Scientist: The target is the UPF0301 protein DSM3645_23841 from Planctomycetia: MQSLQGQLLIASPHLPDPNFLRTVVLMVQHDEEGALGLVLTRPTELTMAAMWREIAGEEIADENLVFLGGPVQGPLMAIHSHAPCQEIEILPGVYFSSDKENIEKLVREDHEPKRIFIGYSGWGEQQLEAEMEAGGWLLLPAEAAHVFTTDVERLWKDVTGKIGADIMRSTLHLKGMPTDPTMN

The starting design is a 64-residue minibinder: MRKPRYTLEELKEMLKKVERKFEEERKELEESGSKAALIQLEAKKAIFYDYIYELMEAAERAEQ

The predicted pose of the binder on its target:
Amino acid sequence: MQSLQGQLLIASPHLPDPNFLRTVVLMVQHDEEGALGLVLTRPTELTMAAMWREIAGEEIADENLVFLGGPVQGPLMAIHSHAPCQEIEILPGVYFSSDKENIEKLVREDHEPKRIFIGYSGWGEQQLEAEMEAGGWLLLPAEAAHVFTTDVERLWKDVTGKIGADIMRSTLHLKGMPTDPTMN
Amino acid sequence: MRKPRYTLEELKEMLKKVERKFEEERKELEESGSKAALIQLEAKKAIFYDYIYELMEAAERAEQ
């Protein structure tokens, strides 16, 4: 079984679960016992400042939005670029953390880029593999630019555009296809 | 006025070539009996059509 860690799962039109419509999920962990992913396309209205005031009783100046990583409740989770706090290296220079001490350090010391998630996406044994076989997800290797994009509302379109451009390039042996087709 | 990277005529020809490739892949997958691969191919085709029709719309706007 090939691990999908470091891949983007891109919701296809065939995905039956409405909770994941037009989502892009970063795969953090995938093994024989299951998988863990974080939805990159669902910011909440909650700022880091507001959240941190509620859970830590401290004021911080971070107005970035907290993201909904999926429907499963769990600890706060972070995707970030600060190696001393890493727990899992998802791709070169991009790390995952969920230990309370690491989250506190990332937030208090304001290490950027980072993205904080409430909730996560979980798959049980063989569940993700079955969804892949049913055509629910398309795959694209993740890049830091996908993970930390400030233009989140365009992410699904940007990554599907890259898939379209890759199909054109590989089929027709071309070098240049725009990933944003409106910029033709 | 900005020129498109590919003209509408070029994109129509490219679409025909990619459609032939998709049909070849579909036939191969039907012969293998892999239903999962056929479903995955249809998902890829849906994404591709959305992409190329937007390219064509951009080319049309630039050529007017």
């Amino acid at each position: 079984m090939q691990s999908l860690q470091g891949q983007l799962l891109i919701a296809s039109p065939h995905l039956p679960d409405p909770n994941f419509l037009r989502t892009v999920v970063l795969m953090v962990q995938h093994d024989e016992e299951g998988a863990l992913g974080l939805v990159l396309t669902r910011p909440t209205e909650l700022t880091m400042a507001a959240m941190w005031r509620e859970i830590a009783g401290e004021e911080i100046a971070d107005e970035n939005l907290v993201f909904l990583g999926g429907p499963v409740q769990g600890p706060l989770m972070a995707i970030h670029s600060h190696a001393p706090c890493q727990e899992i290296e998802i791709l070169p220079g991009v790390y995952f953390s969920s230990d309370k001490e690491n989250i506190e350090k990332l937030v208090r010391e304001d290490h950027e880029p980072k993205r904080i998630f409430i909730g996560y996406s979980g798959w049980g044994e063989q569940q993700l593999e079955a969804e892949m076989e049913a055509g629910g997800w398309l795959l694209l290797p993740a890049e830091a630019a996908h993970v930390f994009t400030t233009d989140v509302e365009r992410l699904w379109k940007d990554v599907t555009g890259k898939i379209g451009a890759d199909i054109m390039r590989s089929t027709l042996h071309l070098k240049g296809m725009p990933t944003d087709p409106t910029m033709n | 006025m900005r020129k498109p990277r590919y003209t509408l005529e070029e994109l129509k020809e490219m679409l025909k070539k990619v459609e032939r490739k998709f049909e070849e892949e579909r036939k191969e997958l039907e012969e293998s009996g892999s239903k999962a691969a056929l479903i995955q191919l249809e998902a890829k085709k849906a994404i591709f059509y959305d992409y190329i029709y937007e390219l064509m719309e951009a080319a049309e706007r630039a050529e007017q």

Where do they meet?

Colleague: All the structures and outcomes here are computed predictions, not lab measurements. The site centers on a target helix bearing Thr160, Ile163, Gly164, Ile167 and Met168, and on the tail that follows it, ending at Asn184. The binder's second helix lies along this surface, reaching target Glu133 to Leu138. Its first helix meets target Thr171 and Leu172, and its opening loop runs beside the tail.

Scientist: Each trial changes the incumbent, our best binder so far. What consequence does Lys3→Gln/Val18→Ile/Phe22→Leu/Tyr51→Phe have?

Colleague: Predicted binding becomes weaker. In the second helix, Phe51 still covers target Gly164 and Met168, but lacks the hydroxyl that hydrogen-bonds to the backbone of target Pro178. In the first, Leu22 gives up target Ile167, while Ile18 adds Met168. Either loss could matter, though this trial can't separate them.

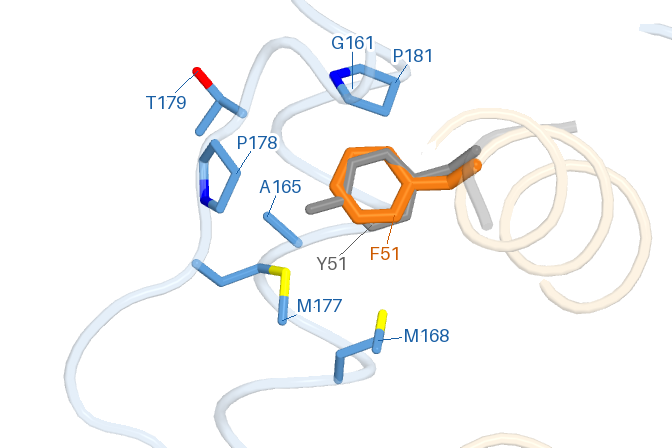
Tyr51→Phe near target Met168, Pro178 and Pro181, with the old side chain gray, the new one orange and target residues blue. These views use one predicted model apiece and draw its polar contacts as dashes; a bond that most other predictions lack is treated as absent in the text.

Scientist: Is binding gained or reduced with Lys21→Arg/Ser32→Ala/Gln40→Val/Lys44→Arg?

Colleague: Reduced, in the prediction. The arginines keep the lysines' target partners, Thr171 and Ile167, and position 32 stays out of contact. Val40 can't make the glutamine's hydrogen bond to the backbone of target Trp137, but no single change can be blamed.

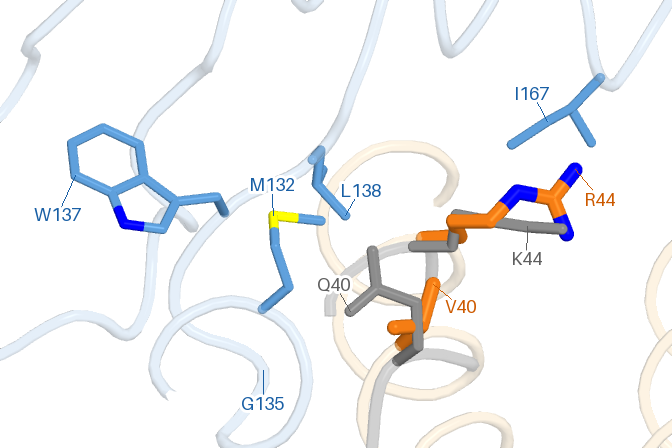
Gln40→Val and Lys44→Arg near target Trp137, Leu138 and Ile167.

Scientist: What does Tyr51→Thr alone do to affinity?

Colleague: It sharply reduces predicted affinity. The tyrosine spans target Gly161, Gly164, Ala165, Met168 and Pro181 and bonds to Pro178. Threonine keeps only Gly164 and Met168. Glycines leave room for a ring to lie close against a helix, and a short side chain probably can't fill that space or reach the tail.

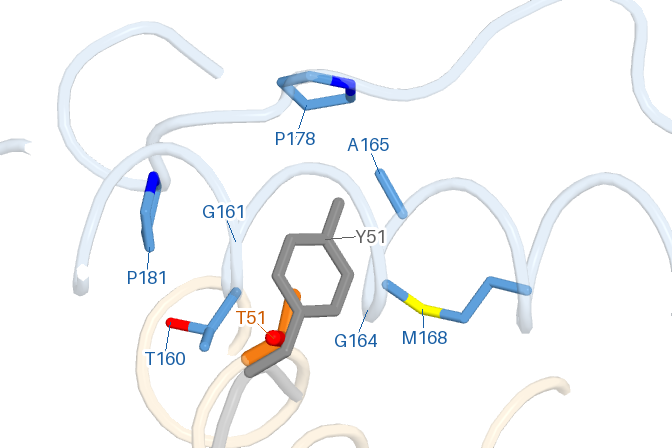
Tyr51→Thr near target Gly164, Met168 and Pro178.

Scientist: Tell me whether Arg2→Tyr/Ala43→Lys/Asp50→Glu/Glu54→Gln affects binding.

Colleague: It seems to: modelled binding weakens greatly. Neutral Gln54 still touches target Pro181 but loses the salt bridge to Lys157. Lys43 puts a long, charged chain against target Gly135, and binder Gln40 loses its hydrogen bond. Tyr2 gains a bond to target Asn184, while Glu50 only grazes the surface. Lost charge pairing and crowding are both plausible causes.

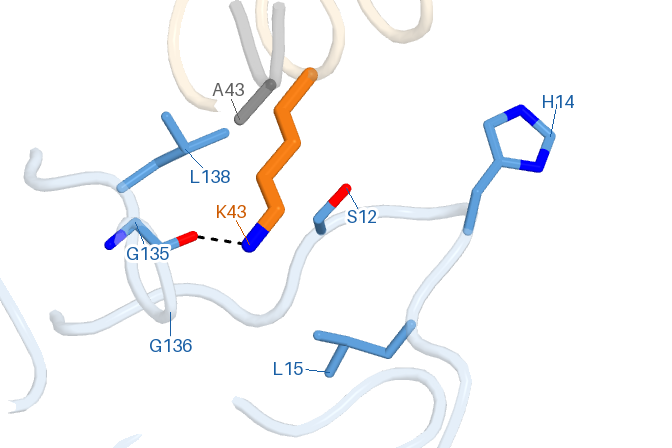
Ala43→Lys near target Ser12, Gly135 and Leu138.

Scientist: Were the binder to carry Tyr51→Ile, how would it fare?

Colleague: Likely far worse than the incumbent. No reliable bound arrangement emerges, so there are no new contacts to read. Greasiness alone apparently can't replace the tyrosine's flat ring and hydroxyl.

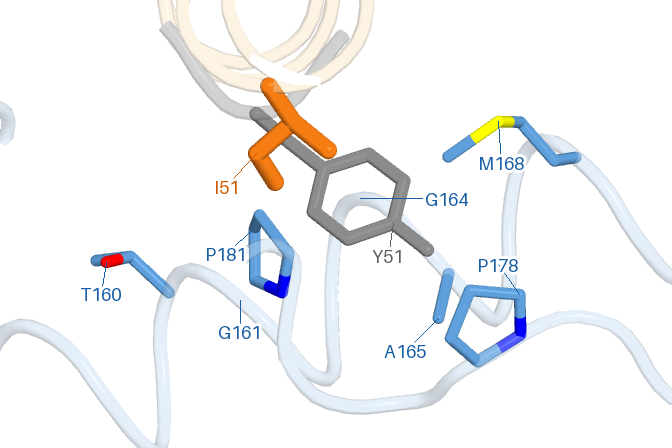
Tyr51→Ile near target Gly164, Met168 and Pro181.

Scientist: What happens if we go with Tyr6→Leu/Gln40→His/Asp50→Val/Ala59→Gly?

Colleague: Predicted binding gets weaker. In the opening loop, Leu6 keeps target Met177 and Asn184 but drops the hydrogen bond to the backbone of Gly176. His40 loses the one to target Trp137. Positions 50 and 59 have little contact either way, although valine and glycine are both poor helix formers, which may add to the cost.

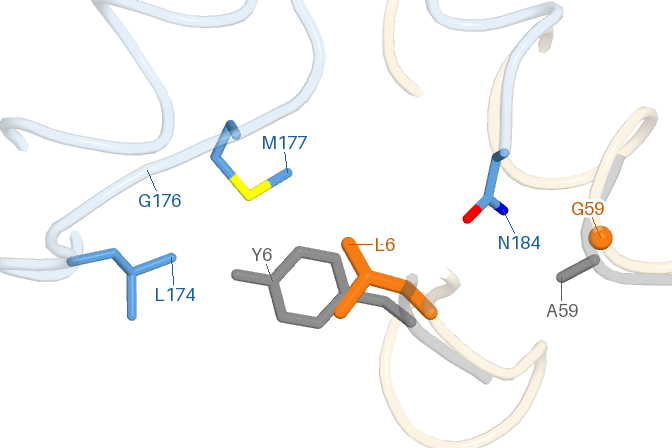
Tyr6→Leu and Ala59→Gly near target Gly176, Met177 and Asn184.

Scientist: What consequence does Ala36→Lys have?

Colleague: Binding is predicted to weaken. Ala36, early in the second helix, rests against target Glu133. Lysine keeps that contact and adds a salt bridge, so the contacts don't explain the decline. An exposed charge pair may simply repay too little for confining a long, flexible side chain.

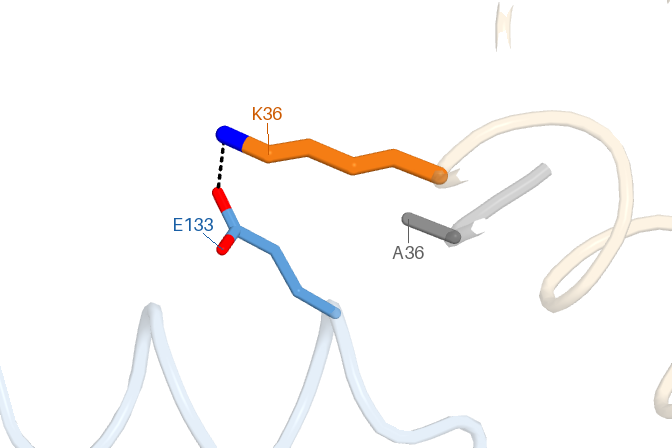
Ala36→Lys beside target Glu133.

Scientist: Is binding gained or reduced with Tyr6→Arg/Ala36→His/Tyr51→Phe/Leu55→Ala?

Colleague: Greatly reduced, by the prediction. His36 still meets target Glu133, but the other changes all loosen the hold on the target's tail. Arg6 loses Gly176 and Met177, Phe51 loses the bond to Pro178, and Ala55 keeps only Pro181, releasing Pro178 and Asn184. These losses may compound.

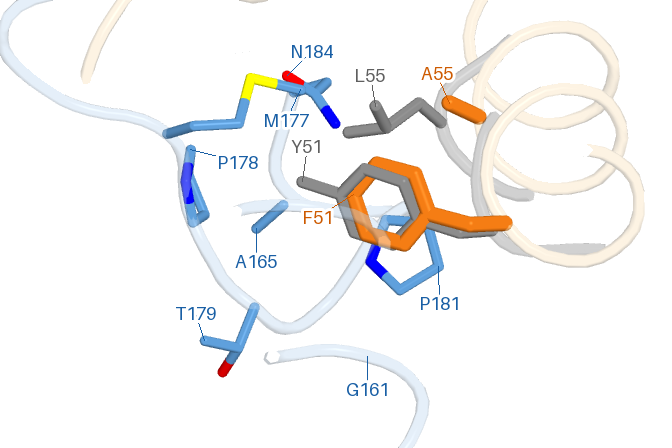
Tyr51→Phe and Leu55→Ala near target Pro178, Pro181 and Asn184.

Scientist: What does Glu42→Asp/Ile47→Thr/Phe48→Tyr/Ala59→Asn do to affinity?

Colleague: It lowers expected affinity a great deal, leaving the binder without a dependable placement. In the incumbent, Ile47 sits against target Leu138, Thr160 and Ile163, and Phe48 against Ile167 and Met168. Adding hydroxyls to that largely nonpolar patch seems a likelier cause than the peripheral changes at 42 and 59.

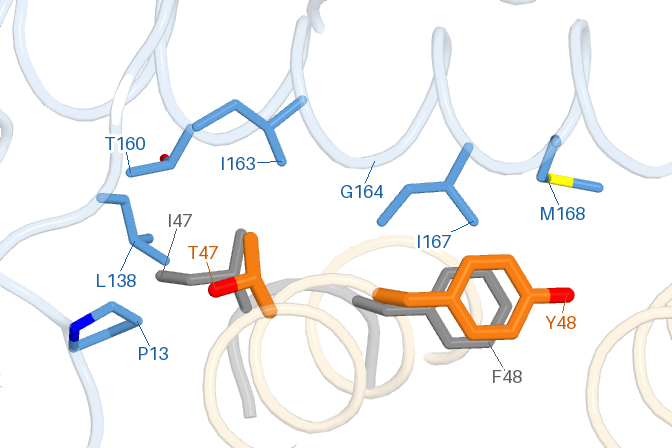
Ile47→Thr and Phe48→Tyr near target Ile163, Ile167 and Met168.

Scientist: Tell me whether Ala36→Gly affects binding.

Colleague: It seems to: predicted binding improves, and this becomes the incumbent. Gly36 only brushes target Glu133 through Gly135, but binder Ile39 now meets target Gly135, Lys44 meets Leu138, and Tyr51 rests on Pro178. Removing the methyl may let the helix settle more snugly, which would also fit lysine's poorer showing here.

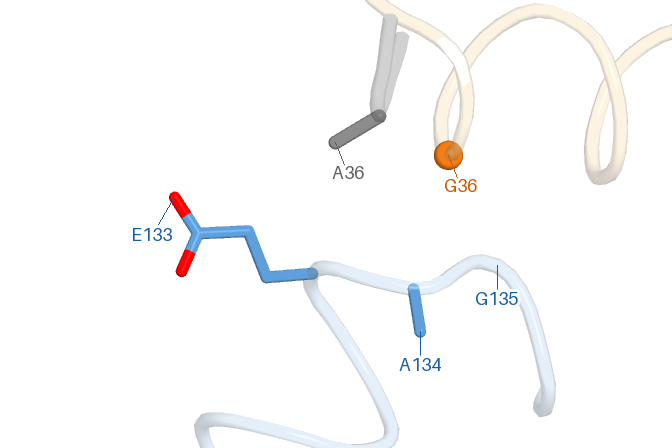
Ala36→Gly beside target Glu133, Ala134 and Gly135.

Scientist: How would a binder carrying Arg5→Lys/Gln40→Val/Lys44→Arg/Ala58→Val fare?

Colleague: Likely better than the incumbent, so all four changes carry forward. Lys5 trades contact with target Pro178 for a hydrogen bond to the backbone of Gly176, and Val58 adds target Asn184 to Thr182. Val40 gives up the Trp137 bond and lies against target Gly135, while Arg44 shifts from Leu138 to Ile167. Those last two changes also appeared in a losing trial, so their value may depend on Gly36, or the gain may come from positions 5 and 58.

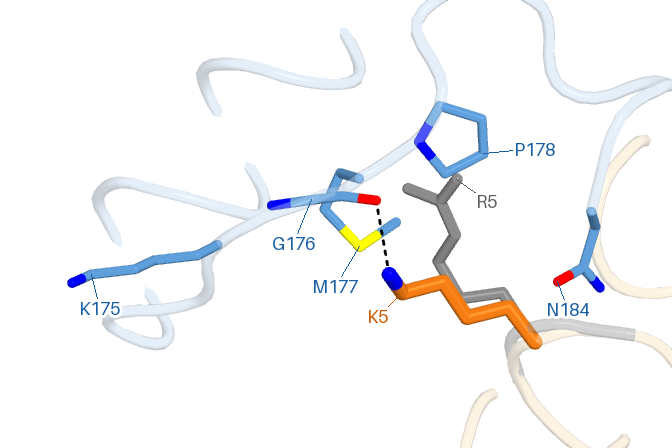
Arg5→Lys near target Gly176, Pro178 and Asn184.

Scientist: What happens with Pro4→Lys/Met14→Gln/Ala43→Thr/Val58→Leu?

Colleague: Modelled binding gets weaker. Lys4 and Leu58 both lose touch with the target's tail, and the backbones of binder Lys5 and Leu55 stop bonding to its Asn184. In the first helix, polar Gln14 loses target Leu174. Thr43 gains a hydrogen bond to target Ser12, apparently too little to compensate.

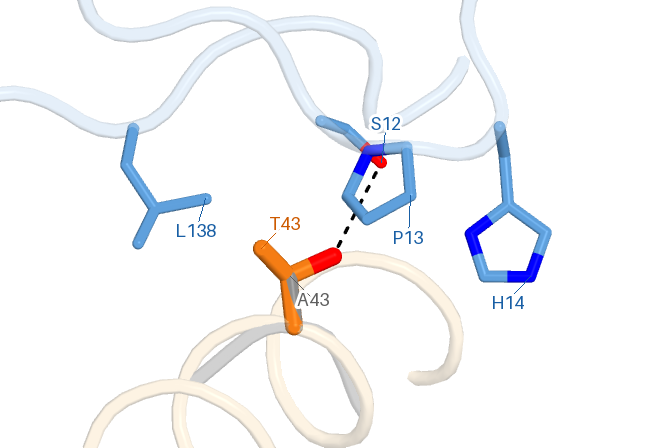
Ala43→Thr near target Ser12, Pro13 and Leu138.

Scientist: What consequence does Leu55→Met have?

Colleague: Essentially none; predicted binding is unchanged, and the incumbent stays. The longer, flexible methionine keeps target Pro181 and Asn184 and also reaches Met177 and Pro178. Either hydrophobic side chain seems adequate here, and extra contacts needn't bring a gain.

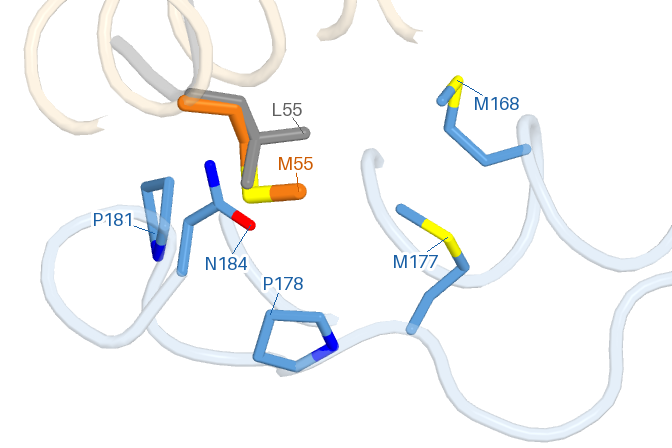
Leu55→Met near target Met177, Pro178, Pro181 and Asn184.

Scientist: Is binding gained or reduced with Leu11→Phe/Lys17→Leu/Glu42→Lys/Ile47→Asn?

Colleague: Heavily reduced in the prediction, with no trustworthy complex to inspect. Ile47 normally covers target Thr160 and Ile163, and asparagine is a poor match for that surface. This echoes the trial containing Thr47, though neither isolates the position. Lys17's contact with target Leu172 is also at stake, while Leu11 and Glu42 are marginal contacts in the incumbent.

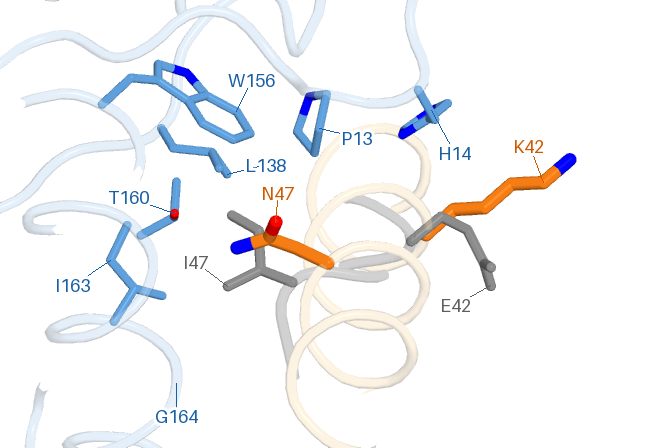
Ile47→Asn and Glu42→Lys, laid onto the incumbent's pose, near target His14, Thr160 and Ile163.

Scientist: What does Glu25→Asp/Ser32→Ala/Leu41→Asn/Leu55→Met do to affinity?

Colleague: It raises predicted affinity, making this the incumbent. Met55 adds target Pro178, but that change was neutral alone, and the other three positions have no lasting target contact before or after. The contacts don't explain the gain; an effect on the binder's own shape is possible.

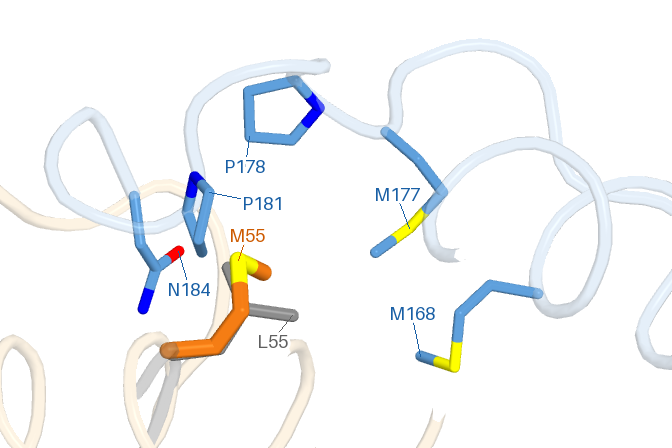
Leu55→Met near target Pro178, Pro181 and Asn184.

Scientist: Tell me whether Leu11→Phe/Phe48→Tyr/Ile52→Val/Val58→Thr affects binding.

Colleague: It seems to: computed binding weakens greatly. Tyr48 and Val52 keep their partners, and Phe11 joins them at target Met168. Thr58 loses target Thr182, and the backbone of binder Met55 no longer bonds to Asn184. Those losses look modest for such a drop, so a poorer fit around Met168 may contribute. Both trials containing Tyr48 fare badly, but always with other changes.

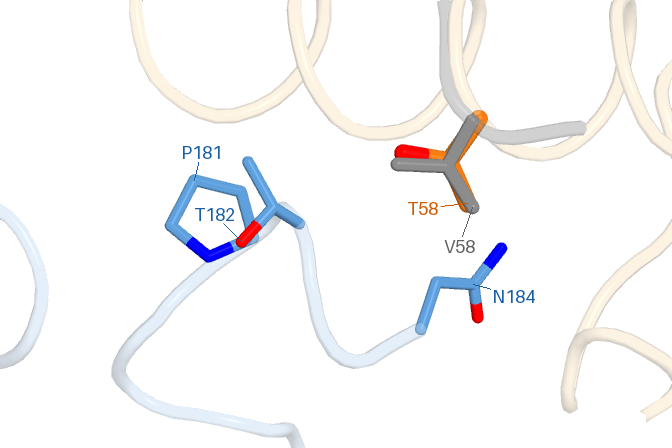
Val58→Thr near target Pro181, Thr182 and Asn184.

Scientist: Which design is best overall?

Colleague: The one carrying Arg5→Lys/Glu25→Asp/Ser32→Ala/Ala36→Gly/Gln40→Val/Leu41→Asn/Lys44→Arg/Leu55→Met/Ala58→Val. It is predicted to bind far better than the start, with a confidently modelled interface: MRKPKYTLEELKEMLKKVERKFEEDRKELEEAGSKGALIVNEARKAIFYDYIYEMMEVAERAEQ

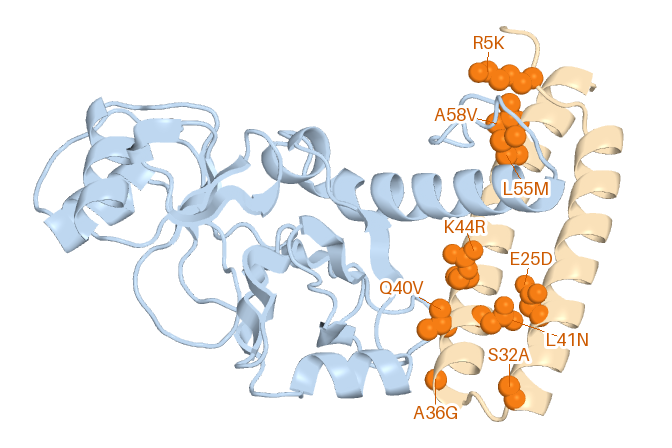
The final complex, with the target pale blue, the binder pale orange and side chains that differ from the start as orange spheres.

Scientist: So what does this target want from a binder?

Colleague: Above all, the predictions favor tyrosine at binder position 51, its ring over target Gly161 and Gly164 and its hydroxyl reaching the backbone of Pro178. They also favor minimal bulk at 36, where glycine does best, and accept leucine or methionine at 55 against the tail.

Less directly, from grouped changes, they favor nonpolar Met14, Ile47, Phe48 and Ile52 against the target's hydrophobic stretch from Ile163 to Leu174, and Glu54 opposite target Lys157. Pro4, Lys5, Tyr6 and Val58 supply a hold on the tail that seems worth keeping, especially at target Asn184.

They argue against replacing the ring at 51 with a short branched side chain, adding polar groups at 47 or 48, putting long side chains at 36 or 43, and assuming that a new salt bridge or hydrogen bond will improve the design.